# Designing a nanobody against an OmpR/PhoB-type domain

The target was an OmpR/PhoB-type domain-containing protein from Actinomycetota, possibly one domain of a longer chain. Its binding site consisted of neighbouring helices and adjoining loops, with both hydrophobic and charged side chains. Every structure and binding outcome here came from computation rather than experiment.

Target sequence: MESASTPPAQWPTLSQTDCGVLRVLLSQHGRIISRDTIQRMAGLDSVSTRRVDAAIVVLRRILGADAVTTVRRRGWMLADDAVPATEELLAHQIETVK

Starting nanobody: QVQLVESGGGLVQAGGSLRLSCAASGSIRNVLGRGWYRQAPGKERELVAAIIFSTGTKYADSVKGRFTISRDNAKNTVYLQMNSLKPEDTAVYYCNFVLDTPSGGPFGWENYWGKGTPVTVSS

Predicted structure:
């Protein structure tokens, strides 16, 4: 699915794992972060590293294909121009999970 | 441990102003959000204003244009300037801090709440 030109009318609720990965990407925006580092910082050491990859797929679907850059053999980076939408998405989770 | 200290509440006439303050102390790291909630007698607690991340400011519709949330990150303090107060603003106001605690909460953050500061707006 191609990136939408219009943000969704309402942000979806993210899983705990997807929130954790997104939070790490935001905290390190503009920097390439390895899969292992994301897993450790998101508190996902007890689960398969495939959960990080699955979260990236979900996050791209929500934020657009260009929001999270894959850097082959190094990891992922949240694009600087995706930071505002990412903050809105996470703020929605923080407000919803009370 | 984190302690929240609220101040600035009290009794004020309609049309008046109050400025609430809430200072956080203790093991403060990576504050994700700060906000003010209120609860009037017989009602559920509701959001008044929040700052989440650097640009995520939100206000309840009932206070837009009258209330302004602000912060001083060096002092770990959040403020609520309340202007043009109305009797319907009468409530106990609670400050909220959301801290990045990956091991402390289900989503990697934890909510801390103040004890509340009463605000009464008389006609």
């Amino acid at each position: 699915m191609e990136s939408a030109s219009t943000p969704p009318a309402q942000w979806p609720t993210l899983s705990q794992t997807d929130c954790g990965v997104l939070r790490v990407l935001l905290s390190q925006h503009g920097r390439i972060i390895s899969r292992d580092t994301i897993q450790r910082m998101a508190g996902l050491d007890s689960v398969s590293t495939r959960r990080v990859d699955a979260a990236i797929v979900v996050l791209r679907r929500i934020l657009g294909a260009d929001a999270v850059t894959t850097v082959r053999r190094r990891g992922w980076m949240l694009a600087d121009d995706a930071v505002p939408a990412t903050e809105e998405l996470l703020a929605h989770q923080i407000e919803t999970v009370k | 441990q984190v302690q929240l200290v609220e101040s600035g509440g009290g009794l004020v006439q309609a049309g008046g102003s109050l400025r609430l303050s809430c200072a956080a102390s203790g093991s403060i790291r990576n504050v994700l959000g700060r906000g003010w909630y209120r609860q009037a007698p017989g009602k559920e607690r509701e959001l008044v204003a929040a700052i989440i991340f650097s640009t995520g400011t939100k206000y309840a519709d009932s206070v837009k244009g009258r209330f302004t949330i602000s912060r001083d990150n060096a002092k770990n303090t959040v403020y609520l300037q309340m202007n043009s107060l109305k009797p319907e603003d009468t409530a106990v106001y609670y400050c909220n801090f959301v801290l990045d605690t990956p091991s402390g909460g289900p989503f990697g953050w934890e909510n801390y709440w103040g004890k509340g500061t009463p605000v009464t707006v008389s006609s």

Numbering runs sequentially along each chain, not by an antibody scheme. At the start, the binder's CDR2 residue F53 lay against target L26, E87, L90 and I94. In CDR3, F107 touched target Q16, C19 and V97, while D100 formed a salt bridge with target R23. Every replacement was made in the binder and compared with the working design, the best so far.

## Design 1: L32Y and D100F

L32Y and D100F were predicted to impair binding severely. CDR1's L32 had rested on target I94, and D100 had paired with target R23. Phenylalanine cannot form that salt bridge, but no reliable pose emerged to show what happened.

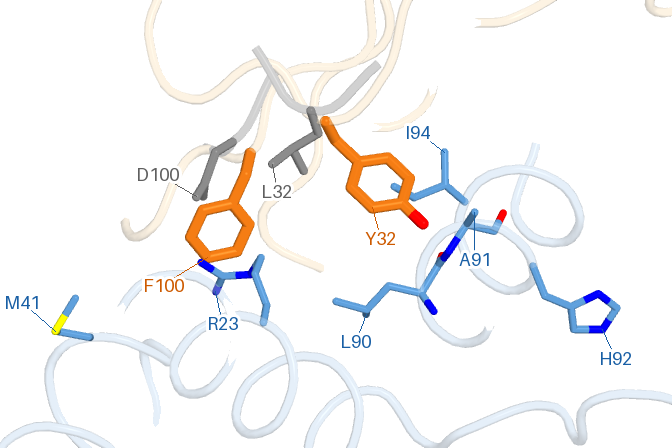
L32Y and D100F on the earlier pose near target R23 and I94, with old side chains gray, new ones orange and target residues blue. Only one of the repeated predictions is pictured each time, with dashes for its possible hydrogen bonds; a bond that most other predictions lack is treated as absent in the text.

## Design 2: G56L and G105E

With G56L and G105E, predicted binding was improved. Neither glycine had made a steady contact. In CDR2, L56 now packed against target E88, while CDR3's E105 grazed target M41, A42 and G43. The pose shifted, adding backbone hydrogen bonds from binder G104 to target M41 and from F107 to target Q16, so the benefit may have been partly indirect. This became the working design.

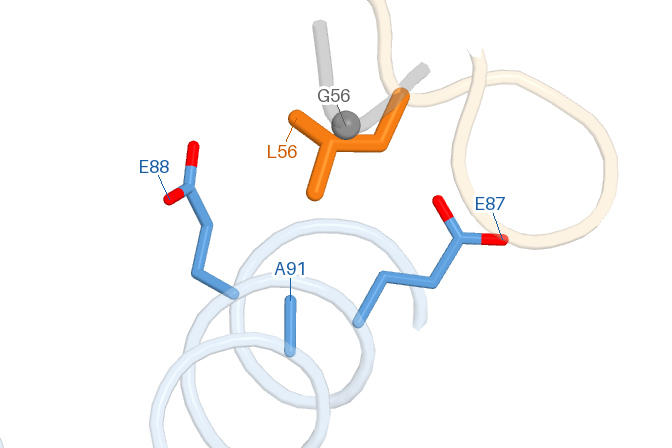
G56L beside target E87, E88 and A91.

## Design 3: I52L and W109Y

The design carrying I52L and W109Y was expected to be a much stronger binder. CDR2 position 52 traded target A91 for V97. In CDR3, tyrosine gave up tryptophan's contact with target Q93, kept I94 and hydrogen-bonded to the backbone of E95. A ring that both packs and offers a hydroxyl plausibly suited this spot. Both replacements were kept.

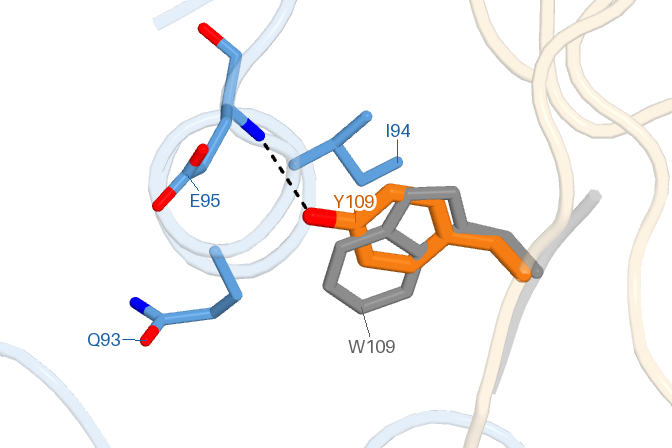
W109Y beside target Q93, I94 and E95.

## Design 4: F53W and F107N

F53W and F107N were predicted to destabilize the complex greatly. F53 had covered target L26, E87, L90 and A91, and F107 had covered C19, R23 and L90. Enlarging one ring while swapping the other for a small amide may have spoiled this packing, although the variant gave no trustworthy pose.

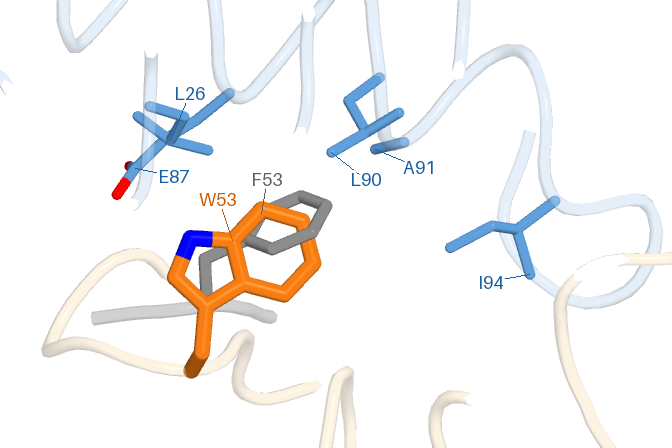
F53W on the earlier pose, near target L26, E87 and L90.

## Design 5: F53Y and S103G

Predicted binding was sharply reduced by F53Y and S103G. Tyrosine kept phenylalanine's partners and added target I94, while CDR3 position 103 lost only a glancing touch on target M41. Elsewhere, CDR3 lost contacts with target R23 and M41. A hydroxyl may be unwelcome among the leucines, but the local contacts did not explain so large a drop.

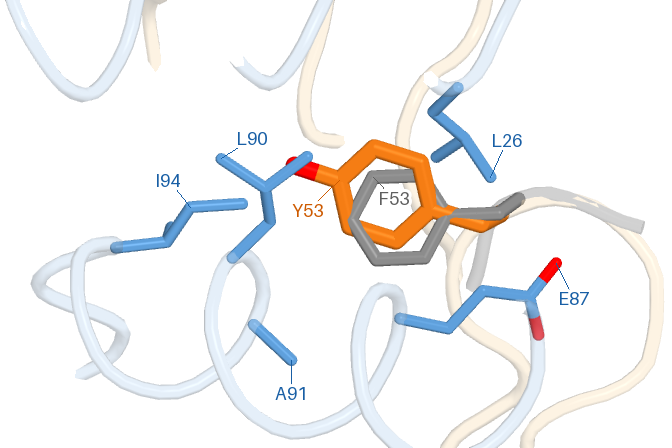
F53Y among target L26, L90 and I94.

## Design 6: S54I and P106G

S54I and P106G were predicted to improve binding. CDR2 position 54 surrendered its side-chain hydrogen bond to target E87, kept its backbone one and gained packing on target L26 and H29. Proline 106 had rested on target Q16; glycine, which has the backbone NH that proline lacks, bonded to the backbone of target G43.

Binder G104 also exchanged target M41 for backbone bonds with D45 and S46. Added hydrophobic cover and a more pliable CDR3 could both have helped, and the pair entered the working design.

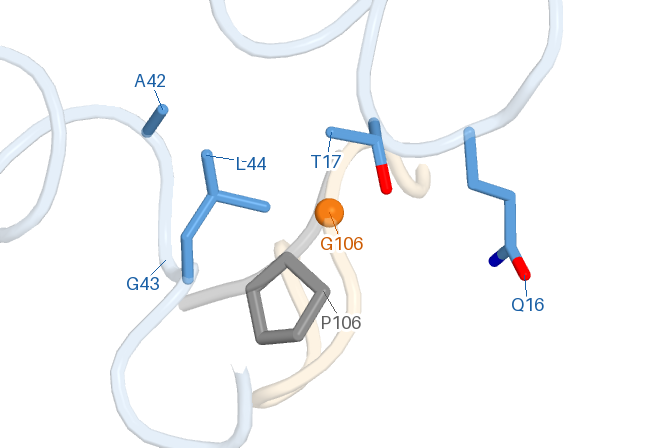
P106G near target Q16, A42, G43 and L44.

## Design 7: L52W and D100G

L52W with D100G gave what was expected to be a weaker binder. Tryptophan left target V97 for A91, I94 and E95, hydrogen-bonding to the last. Glycine lost both the packing and the salt bridge with target R23, and binder F53 and V98 came off target I94. The new contacts apparently did not repay these losses.

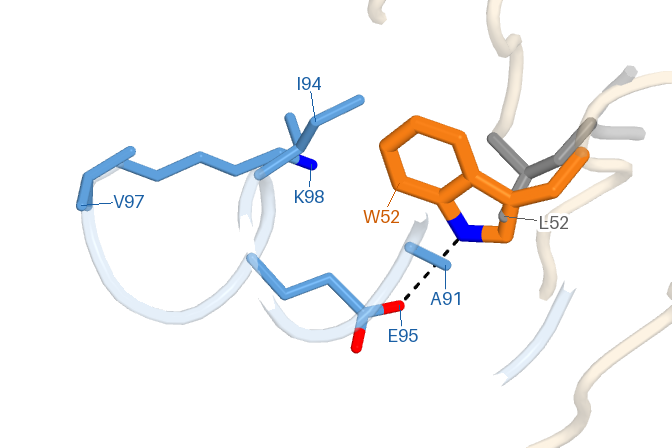
L52W near target A91, I94, E95 and V97.

## Design 8: S103G and G104S

After S103G and G104S, predicted binding was essentially unchanged. Position 103 lost its faint contacts, and S104 merely brushed target A42 and G43 instead of bonding to D45 and S46. New backbone hydrogen bonds, from binder E105 to target Q16 and G106 to target A42, may have compensated. The working design stayed as it was.

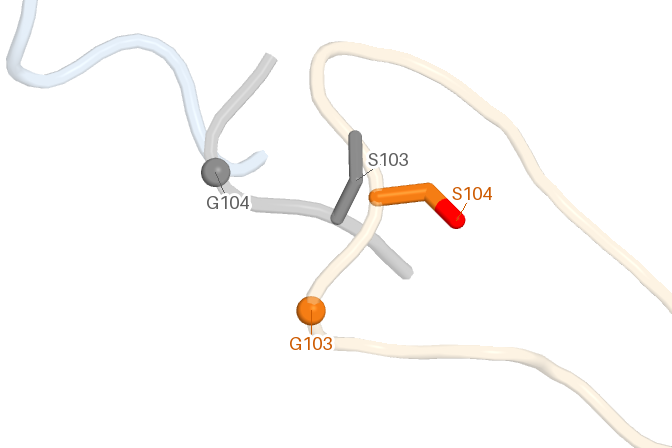
S103G and G104S, with the old binder laid onto the new pose and no target residue close enough to draw.

## Design 9: F53N and F107G

F53N and F107G were predicted to impair binding heavily. N53 only skimmed target E87. G107 held a backbone bond to target Q16 but lost all side-chain packing. Removing both rings stripped their cover from target L90 and its neighbours, a likely cause of the decline.

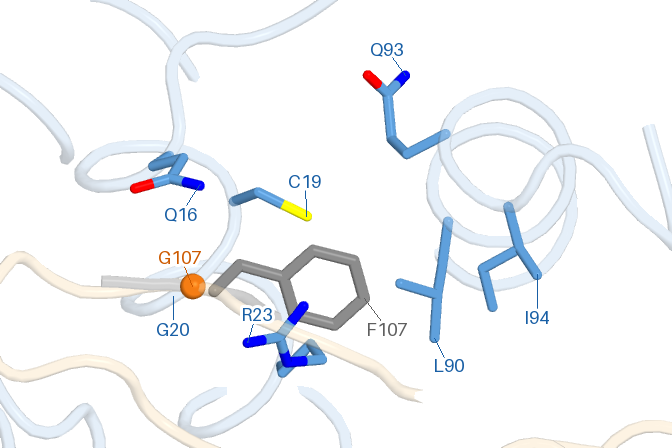
F107G near target Q16, C19, R23 and L90.

## Design 10: G104M and F107N

Predicted binding was reduced with G104M and F107N. Methionine exchanged the backbone bonds to target D45 and S46 for packing on V47. Asparagine retained only a slight touch on target Q16, and was probably too small and polar to replace the ring.

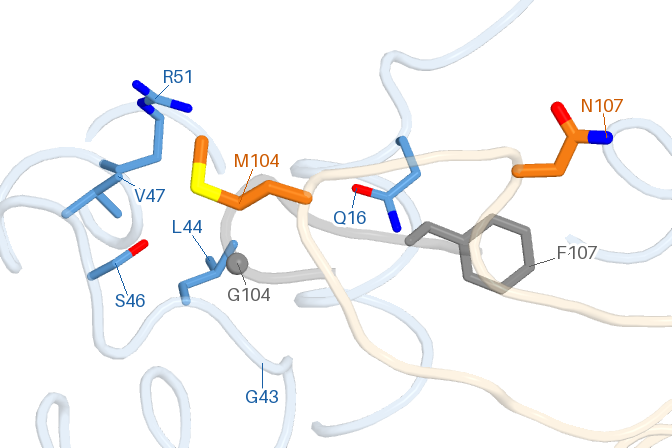
G104M and F107N near target Q16, S46 and V47, with the old binder laid onto the new pose.

## Design 11: G106F and N111H

G106F and N111H were expected to make a far weaker binder. F106 packed on target Q16 in place of the backbone bond to G43. In CDR3, N111 had packed against and hydrogen-bonded to target T96, whereas histidine only grazed I94. The binder's framework residue Y37 also lost T96, so two separate parts of the interface seemed to loosen.

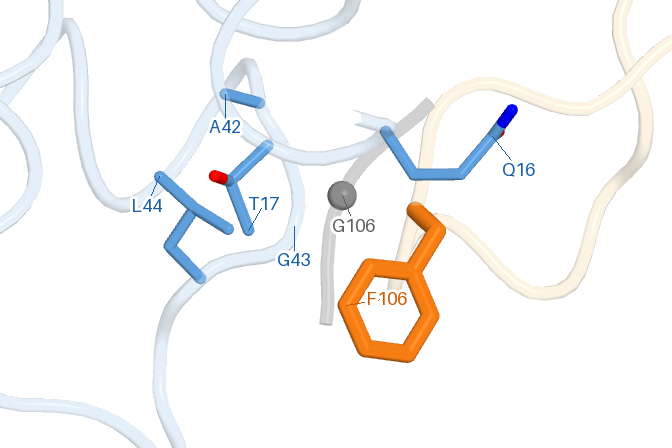
G106F near target Q16, G43 and L44.

## Design 12: F53L and G104S

The replacements F53L and G104S were predicted to destabilize the complex markedly. Leucine kept phenylalanine's partners except target I94, and S104 again lost the bonds to target D45 and S46. Because G104S had been tolerated alongside S103G, suspicion fell on F53L: hydrophobicity without the ring's shape may not suffice.

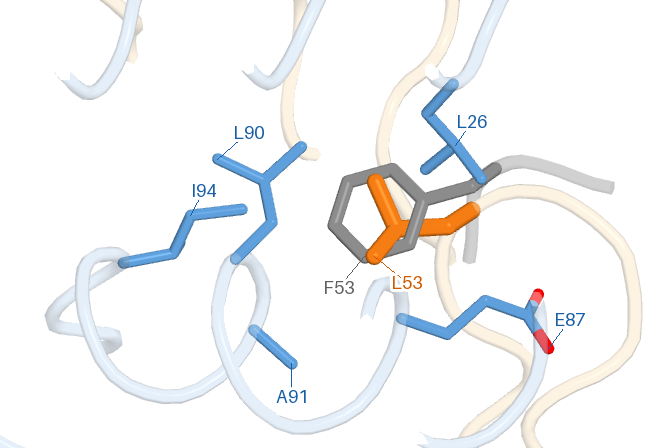
F53L among target L26, L90 and I94.

## Design 13: L56H and F107W

With L56H and F107W, predicted binding was greatly reduced. Histidine preserved the contacts with target E87 and E88. Tryptophan added target G20 and Q93 but lost packing and a hydrogen bond at Q16, and binder T55 lost a bond to target E87. The larger ring may have fitted poorly, though these modest changes left the size of the effect unexplained.

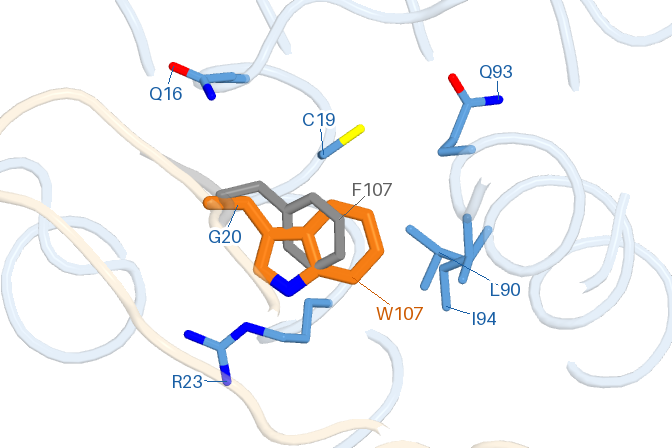
F107W near target Q16, G20, L90 and Q93.

## Design 14: L52S and F107E

L52S and F107E were predicted to impair binding drastically, and no dependable pose was found. L52 had packed on target V97, and F107 had reached target C19, L90 and I94. Serine and charged glutamate were presumably poor partners for these nonpolar surfaces.

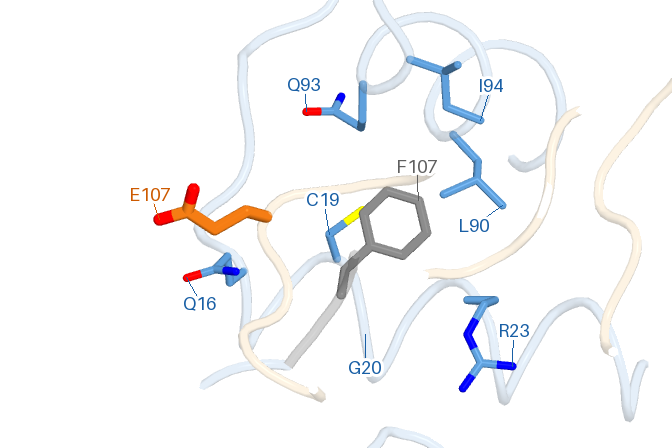
F107E on the earlier pose, near target C19, R23 and L90.

## Design 15: G106Y and F107Y

The design with G106Y and F107Y was expected to be a weaker binder. Y106, like F106 before it, rested on target Q16 and lost the bond to G43. Y107 packed on target C19, G20 and R23 but no longer reached L90 or I94. Binder G104 also released target D45 and S46, suggesting that the loop had been displaced.

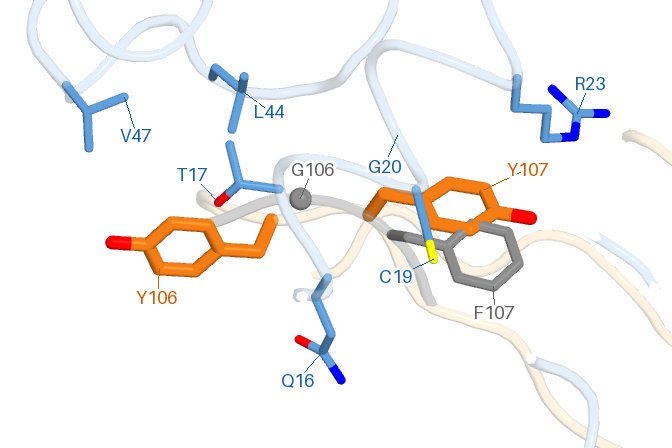
G106Y and F107Y near target Q16, C19, G20 and R23.

## Design 16: T55A and L56F

T55A and L56F left predicted binding about the same. In CDR2, alanine lost threonine's side-chain hydrogen bond to target E87, while phenylalanine added packing on target A91. Both backbone bonds to E87 survived. Either the side chains mattered little or their effects cancelled, and neither replacement was kept.

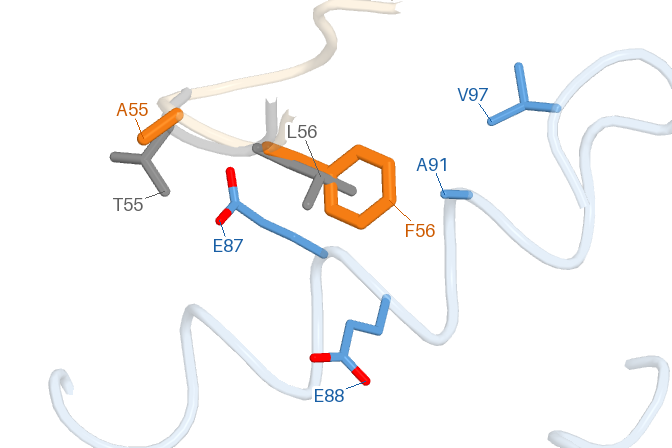
T55A and L56F beside target E87, E88 and A91.

## The overall best design

Design 6 was the best, combining I52L, S54I, G56L, G105E, P106G and W109Y. Its interface was modelled with confidence, and it was expected to be a much stronger binder than the starting nanobody.

Final sequence: QVQLVESGGGLVQAGGSLRLSCAASGSIRNVLGRGWYRQAPGKERELVAAILFITLTKYADSVKGRFTISRDNAKNTVYLQMNSLKPEDTAVYYCNFVLDTPSGEGFGYENYWGKGTPVTVSS

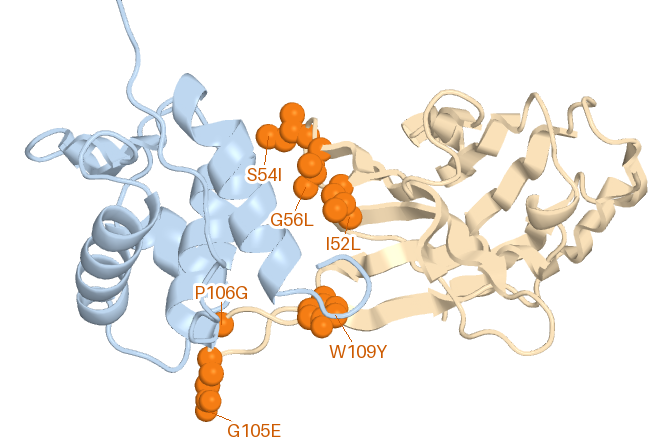
The final complex, with the target pale blue, the binder pale orange and side chains that differ from the start as orange spheres.

## What this target wants from a binder

Replacements always came in pairs, so preferences at single positions remain inferences. Above all, the predictions favored phenylalanine at binder positions 53 and 107, together covering target C19, L26, L90 and I94. Every design that altered either one lost predicted binding, whether the newcomer was smaller, polar or another aromatic.

Around that core, they favored aliphatic side chains in the binder's CDR2: L52 on target V97, I54 on L26 and H29, and L56 on E88, with backbone bonds from positions 54 to 56 to target E87. In CDR3, they favored acidic D100 opposite target R23, glycine at 106 beside target G43, Y109 on target I94 and E95, and N111 at target T96.

Binder positions 55, 56, 103 and 104 allowed some variation. The predictions argued against replacing either central phenylalanine, removing the charge at 100 or putting a bulky ring at 106.